# Tuning a minibinder against antibiotic biosynthesis monooxygenase

The target is antibiotic biosynthesis monooxygenase from Hyphomicrobiales.

Target sequence: MDNDVTVTVSLTLKPDEADRFCEVMLPELQKQTRAFKGVKSARAVRHAEHPTRVLFIDVFDSKEDVGAYFDWRKSTGDLDLLATLLSEPPTIEVWPTMAGSPG

Starting binder: MSRDARLLRFLIEYLTRKIPALERAIERQKDKIARAKSKRRRERLEQQLPLLRRFLREAKRKLRAARAAPGNGGAGSSDFANNVRLWLRRLLRQ

Backbone model:
Amino acid sequence: MDNDVTVTVSLTLKPDEADRFCEVMLPELQKQTRAFKGVKSARAVRHAEHPTRVLFIDVFDSKEDVGAYFDWRKSTGDLDLLATLLSEPPTIEVWPTMAGSPG
Amino acid sequence: MSRDARLLRFLIEYLTRKIPALERAIERQKDKIARAKSKRRRERLEQQLPLLRRFLREAKRKLRAARAAPGNGGAGSSDFANNVRLWLRRLLRQ
């Protein structure tokens, strides 16, 4: 049974922070996410017209893997650092794949 | 300060913060493994430990490379700026 879970994380970065986040921190975060146990794919996209808007689209094998991933991100201080770069709180949404859908 | 120099400084600051956080995360992971009450949970926790150690090694390597970047000196400013750009580009792709 394919029970993967898509997680979206929508960010609004402070204007002065957006470039250094996208050029320095984001590549490190993406590498770590792709290597994390239970991650099928990780993608970061930047809004075509609003350079302060970034969306992560990450697919996990299971809901347990999502929990482990975010617990880990909290423990490394990445979430606290990220919060200092945002102009508003991130929006995190969890999207379990519906039964019978291709993964 | 140039744009590339600011990015290199941010990379150094980020990695400098990340390394002790990873060291703490590794110690917490060892404690969780030691206290795991089931074989299934222990095995899952053990699978993450090599990954955390890999992240720590890579962060240390990148920090050493970033600190060795030619941003602290140079005879020509155009050679210097180009070298910082090339080092930064290489480091972020690793």

All structures and effects on binding here are computed predictions, not measurements.

## The Val24 patch and the Gln32 region

Q: What does the binder substitution L92K do in round 1?

A: Predicted affinity falls. Leu92, in helix 3, grazes target Glu23, Val24 and Glu28, while lysine grazes only Glu23. Binder Leu7 also loses its contact with Glu23. The starting design remains the template, the best design so far, on which each round builds.

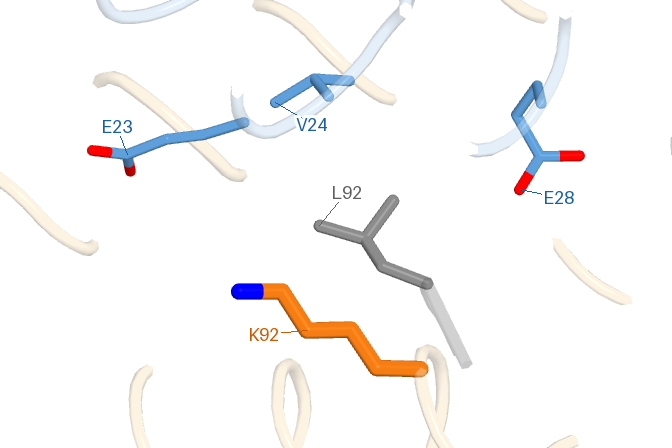
L92K near target Glu23, Val24 and Glu28, with the old side chain gray, the new one orange and target residues blue. Each close-up shows one of several predicted models, with close polar atoms joined by dashes; some don't hold up in repeat predictions, and the text doesn't count them.

Q: How does Y14L, in helix 1, fare in round 2?

A: It ranks about the same and is not adopted. Leucine keeps the tyrosine's contacts with target Met25 and Leu81 but misses Glu28, suggesting that nonpolar contact is what matters here.

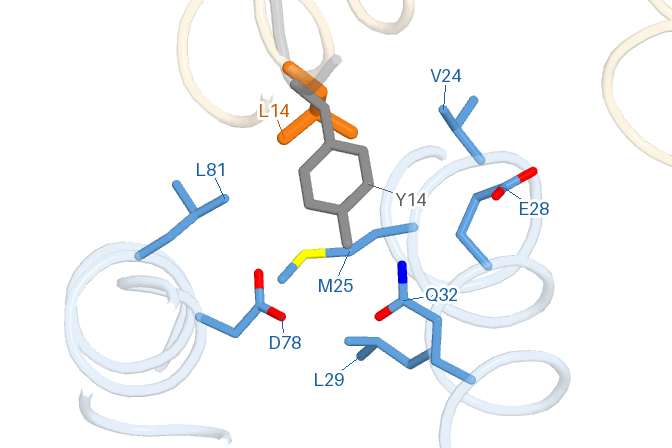
Y14L with target Met25, Glu28 and Leu81.

Q: What follows from F55Y, in helix 2, in round 3?

A: The modelled interaction gets weaker. Phe55 rests against target Gln32, Ala35 and Trp72. Tyrosine adds a hydrogen bond to the Gln32 backbone, but both it and binder Leu51 lose Ala35, which may outweigh the gain.

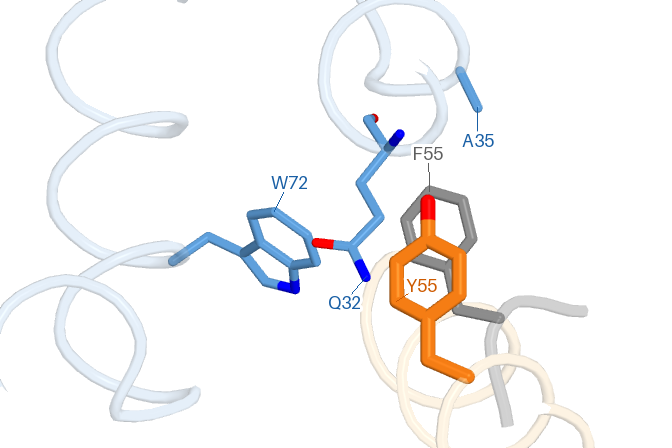
F55Y with target Gln32, Ala35 and Trp72.

Q: Round 4 pairs L7F with R17K in helix 1. What happens?

A: The pair ranks lower. In the template, Leu7 lies against target Arg20, Glu23 and Val24, and binder Arg17 against target Leu81. The variant cannot be placed reliably, so its contacts offer no explanation.

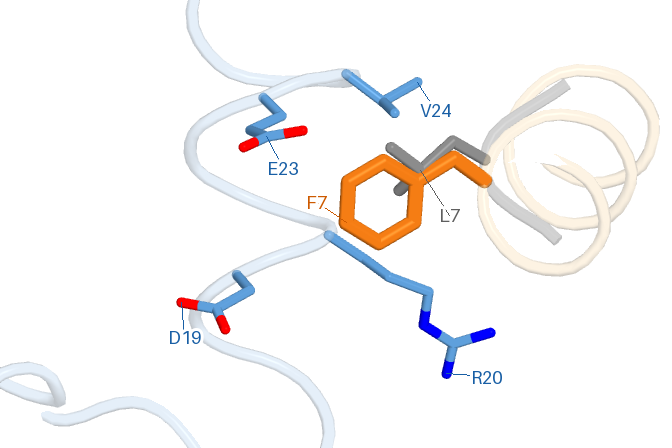
L7F beside target Arg20, Glu23 and Val24.

Q: What do K18L, A21I and F55Y do together in round 5?

A: Predicted affinity falls sharply, and the binding geometry is uncertain. Leucine cannot reproduce binder Lys18's salt bridge to target Asp78 or its hydrogen bond to Gln32. That is one plausible cost, alongside the tyrosine and the added bulk where binder Ala21 meets target Thr76.

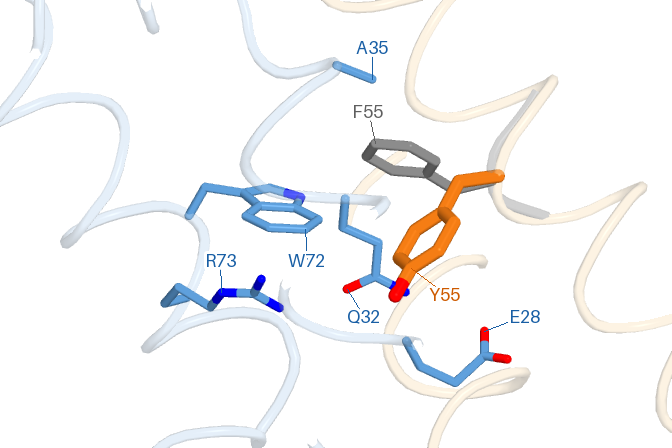
F55Y, with the variant laid onto the template's pose, near target Gln32, Ala35 and Trp72.

## Around target Ser75 to Leu85

Q: Round 6 tries A25Q in helix 1. What is the result?

A: The variant is expected to be a weaker binder. Ala25 only brushes target Ser75, whereas glutamine touches and hydrogen-bonds to both Trp72 and Ser75. These added contacts do not explain the decline.

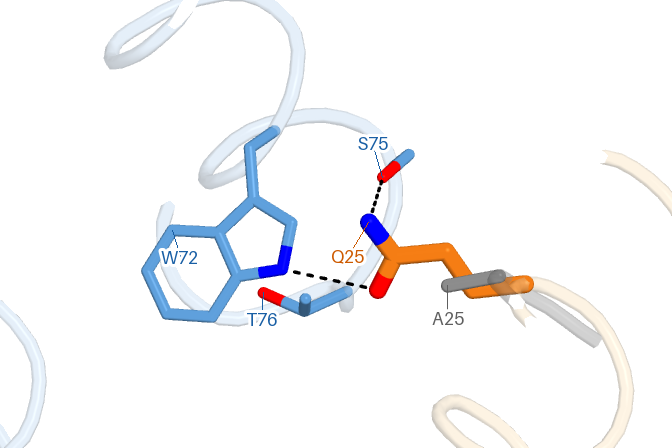
A25Q with target Trp72, Ser75 and Thr76.

Q: What comes of L91R and L92E, in helix 3, in round 7?

A: Predicted affinity decreases. Position 91 has no stable target contact either way, and Glu92 gives up the leucine's light ones, perhaps repelled by target Glu23 and Glu28. Binder Gln94 also loses its backbone hydrogen bond to target Lys31.

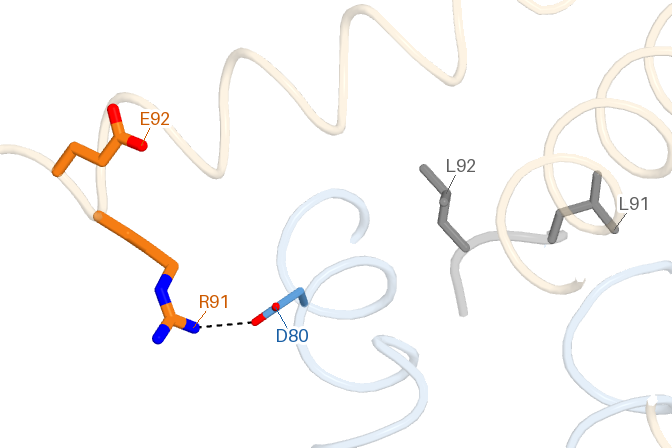
L91R and L92E near target Asp80, with the old binder laid onto the new pose.

Q: How does helix 1 take K18D and L22I in round 8?

A: The design ranks far lower, with no dependable pose. Aspartate puts a negative charge where Lys18 pairs with target Asp78, so repulsion is a likely cause. Binder Leu22 only skims target Thr76, but its share cannot be separated.

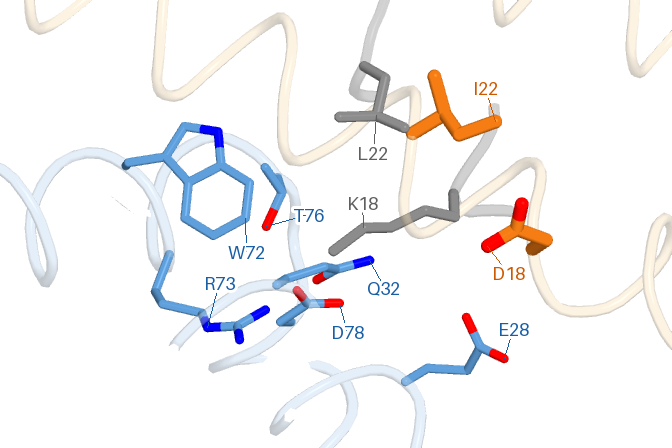
K18D and L22I, laid onto the template's pose, near target Gln32, Thr76 and Asp78.

Q: What about F10H, also in helix 1, in round 9?

A: The modelled interaction weakens. Phe10 covers target Arg20 and Val24. The more polar histidine may suit that surface less well, though its placement is too uncertain to tell.

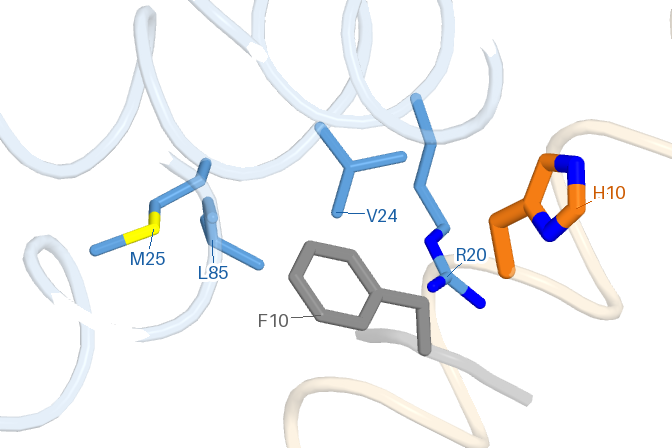
F10H with target Arg20, Val24, Met25 and Leu85.

## Helix 2 and target Trp72

Q: What does L52T do in round 10?

A: Predicted affinity rises, and this variant becomes the template. Leu52 leans on target Trp72, while threonine hydrogen-bonds to it, plausibly because a small hydroxyl side chain suits the indole's polar edge. Binder Gln29, Arg44 and Gln48 gain contacts with target Ser75, Ala68 and Trp72, respectively, although binder Arg17 and Lys18 lose some.

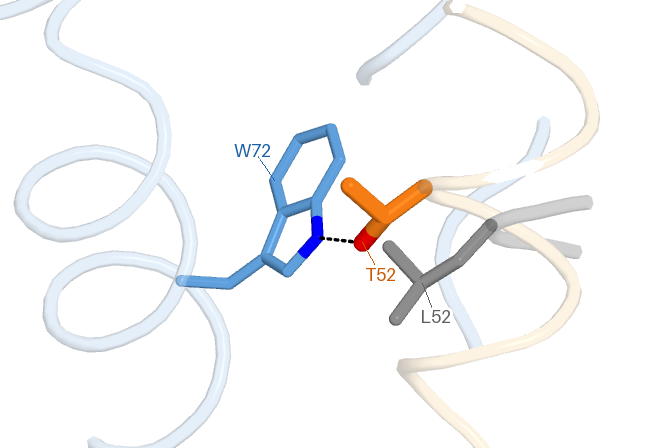
L52T beside target Trp72.

Q: Round 11 introduces F55K. How does it compare?

A: It is expected to be a much weaker binder, and no trustworthy pose emerges. Phe55 sits against target Gln32 and Trp72, where a flexible, charged chain probably cannot replace a flat ring.

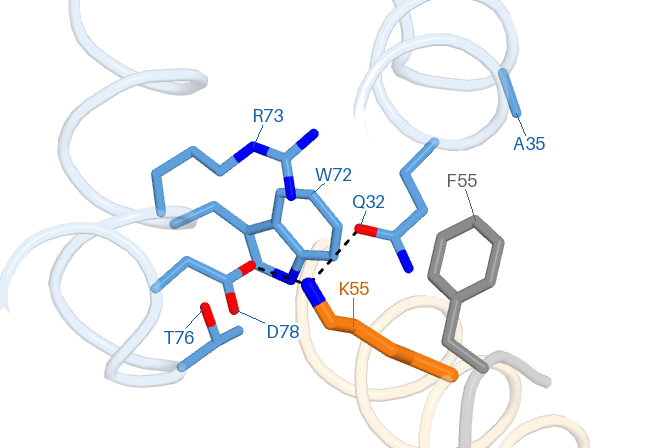
F55K with target Gln32, Trp72 and Asp78.

Q: What is the effect of R54H in round 12?

A: Predicted affinity is essentially unchanged, so the template stays. Arg54 is near the similarly charged target Lys31. Histidine removes that pairing but forms no lasting contact of its own.

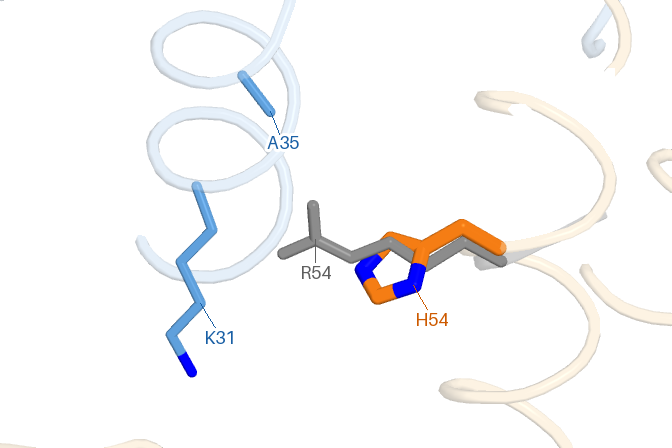
R54H near target Lys31 and Ala35.

## Helix 1 and its neighbours

Q: What happens with L7D in round 13?

A: The modelled interaction gets much weaker. Aspartate still touches target Val24, but loses the leucine's packing against Arg20 and Glu23 and brings a negative charge near Glu23. Repulsion and poorer nonpolar contact probably both contribute.

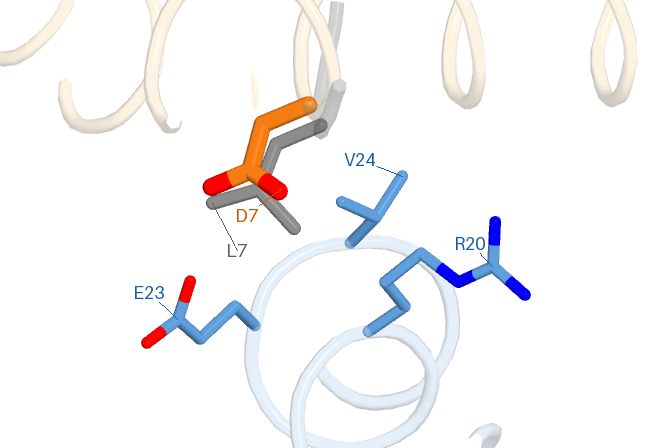
L7D with target Arg20, Glu23 and Val24.

Q: Round 14 combines R3K and A21Y. Where does it rank?

A: It ranks higher and becomes the template. Lys3 preserves the arginine's salt bridge to target Glu23. Ala21 hardly reaches target Ser75 and Thr76, while tyrosine spreads across Thr76, Gly77 and Leu81. That wider coverage may help, but neither substitution is tested alone.

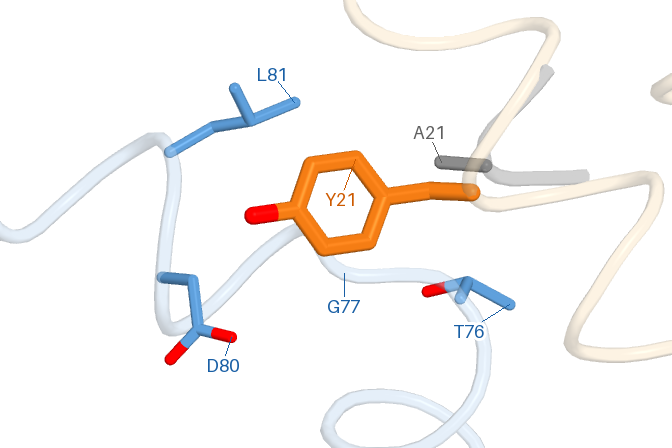
A21Y with target Thr76, Gly77 and Leu81.

Q: What does L92K do on this template in round 15?

A: Predicted affinity decreases again. Leu92 now rests on target Val24, whereas lysine merely brushes Glu23, and binder Tyr21 loses target Leu81. The nonpolar leucine seems the better partner for Val24.

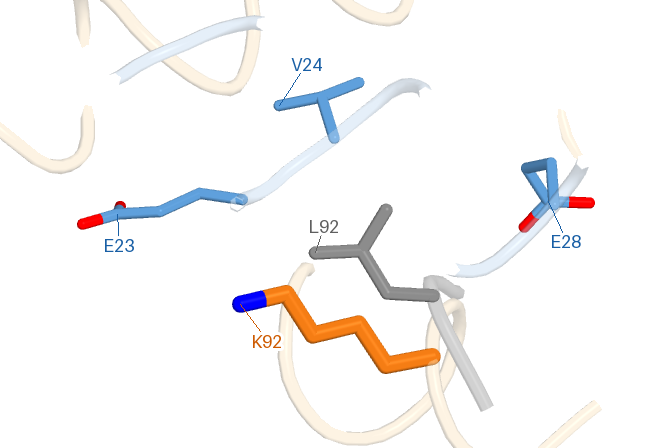
L92K beside target Glu23, Val24 and Glu28.

Q: How do L7V, L51K and L92Y fare in round 16?

A: Predicted affinity falls steeply. The shorter Val7 loses target Arg20 and scarcely reaches Glu23 and Val24. In helix 2, Lys51 hydrogen-bonds to the backbone of target Ala35 but gives up Phe36 and Trp72. Binder Tyr92 loses target Val24. Packing suffers at every changed site, so none can be singled out.

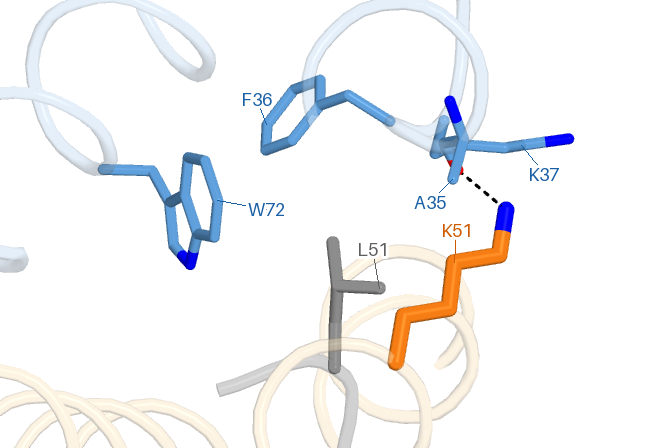
L51K with target Ala35, Phe36 and Trp72.

Q: Round 17 returns to Y14L. What is the outcome?

A: The ranking again holds about level, and Tyr14 stays. Leucine keeps target Met25 and trades Glu28 for Leu81, while binder Tyr21 loses Leu81. These changes may cancel.

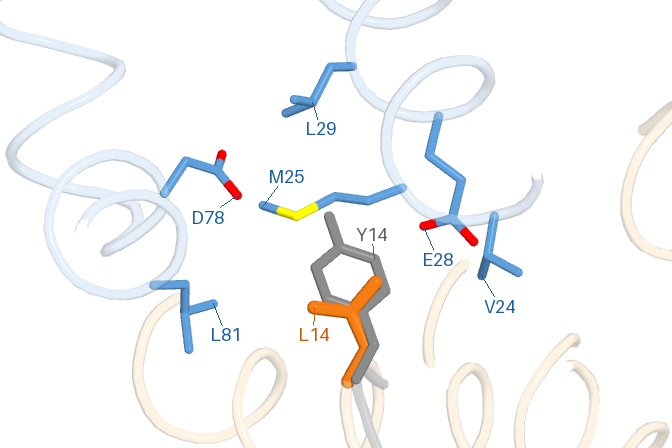
Y14L near target Met25, Glu28 and Leu81.

## Helix 2 and the Phe36 loop

Q: What do R17H, L51A and F55Y produce in round 18?

A: The design is expected to be a stronger binder and becomes the template. His17 gives up the arginine's contact with target Leu81. Binder Ala51 keeps target Phe36 and Trp72 but not Ala35. The pose shifts, and binder Tyr55 retains target Gln32 and Trp72 while reaching Thr76 and hydrogen-bonding to Asp78.

F55Y alone ranks lower in round 3, so context appears to matter. The smaller Ala51 may let the helix settle where the hydroxyl finds a partner, but the credit belongs to the combination.

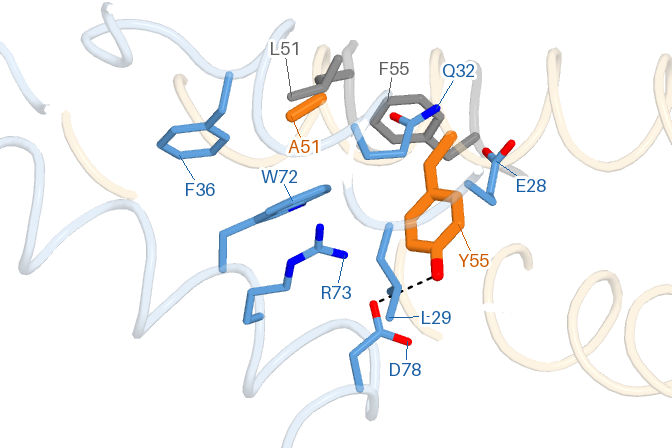
F55Y and L51A with target Gln32, Phe36, Trp72 and Asp78.

Q: What is the effect of Q47S and K62F in round 19?

A: The modelled interaction gets weaker. Gln47 contacts target Phe36 and Lys37 and hydrogen-bonds to the Lys37 backbone, while serine only grazes Lys37. Binder Phe62 touches target Glu28 but cannot form the lysine's salt bridge. Binder Glu58 also loses its bridge to target Lys31, and gains elsewhere apparently do not compensate.

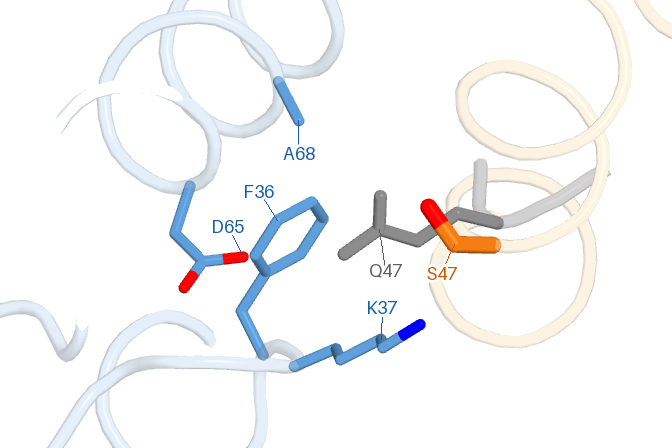
Q47S near target Phe36 and Lys37.

## The whole interface

The best design comes from round 18 and ranks far higher than the start. It carries R3K, R17H, A21Y, L51A, L52T and F55Y, and its interface is predicted with confidence.

Final binder: MSKDARLLRFLIEYLTHKIPYLERAIERQKDKIARAKSKRRRERLEQQLPATRRYLREAKRKLRAARAAPGNGGAGSSDFANNVRLWLRRLLRQ

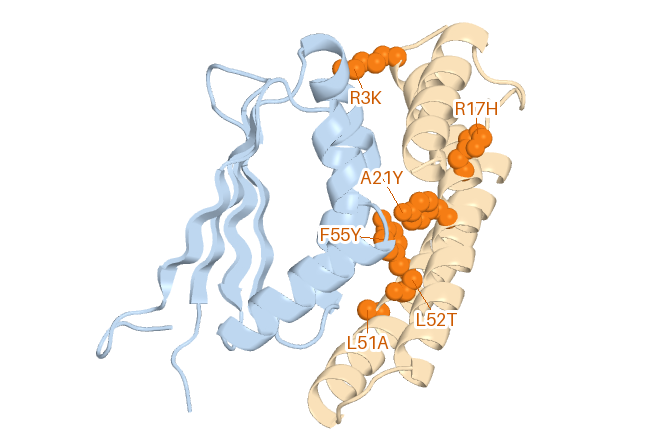
The final complex, with the target pale blue, the binder pale orange and side chains that differ from the start as orange spheres.

On binder helix 1, the predictions favor nonpolar Leu7 and Phe10 over target Arg20 and Val24, and either tyrosine or leucine at 14 against target Met25. Positive side chains at 3 and 18 pair with target Glu23 and Asp78. Binder Tyr21, introduced together with Lys3, covers target Thr76 and Gly77.

On helix 2, they favor threonine at 52 as a hydrogen-bond partner for target Trp72, the only improvement isolated to one substitution. Position 55 appears to need an aromatic ring, with tyrosine favored in the combination that includes Ala51 and brings it to target Asp78. Binder Gln47 and Lys62 seem worth keeping for their polar links to target Lys37 and Glu28.

The predictions argue against aspartate at binder position 7, histidine at 10, glutamine at 25 and lysine at 55 or 92. Replacing Lys18 also looks risky, although it is tested only in combinations. A new hydrogen bond is no guarantee of higher predicted affinity, especially when existing packing is lost along the way.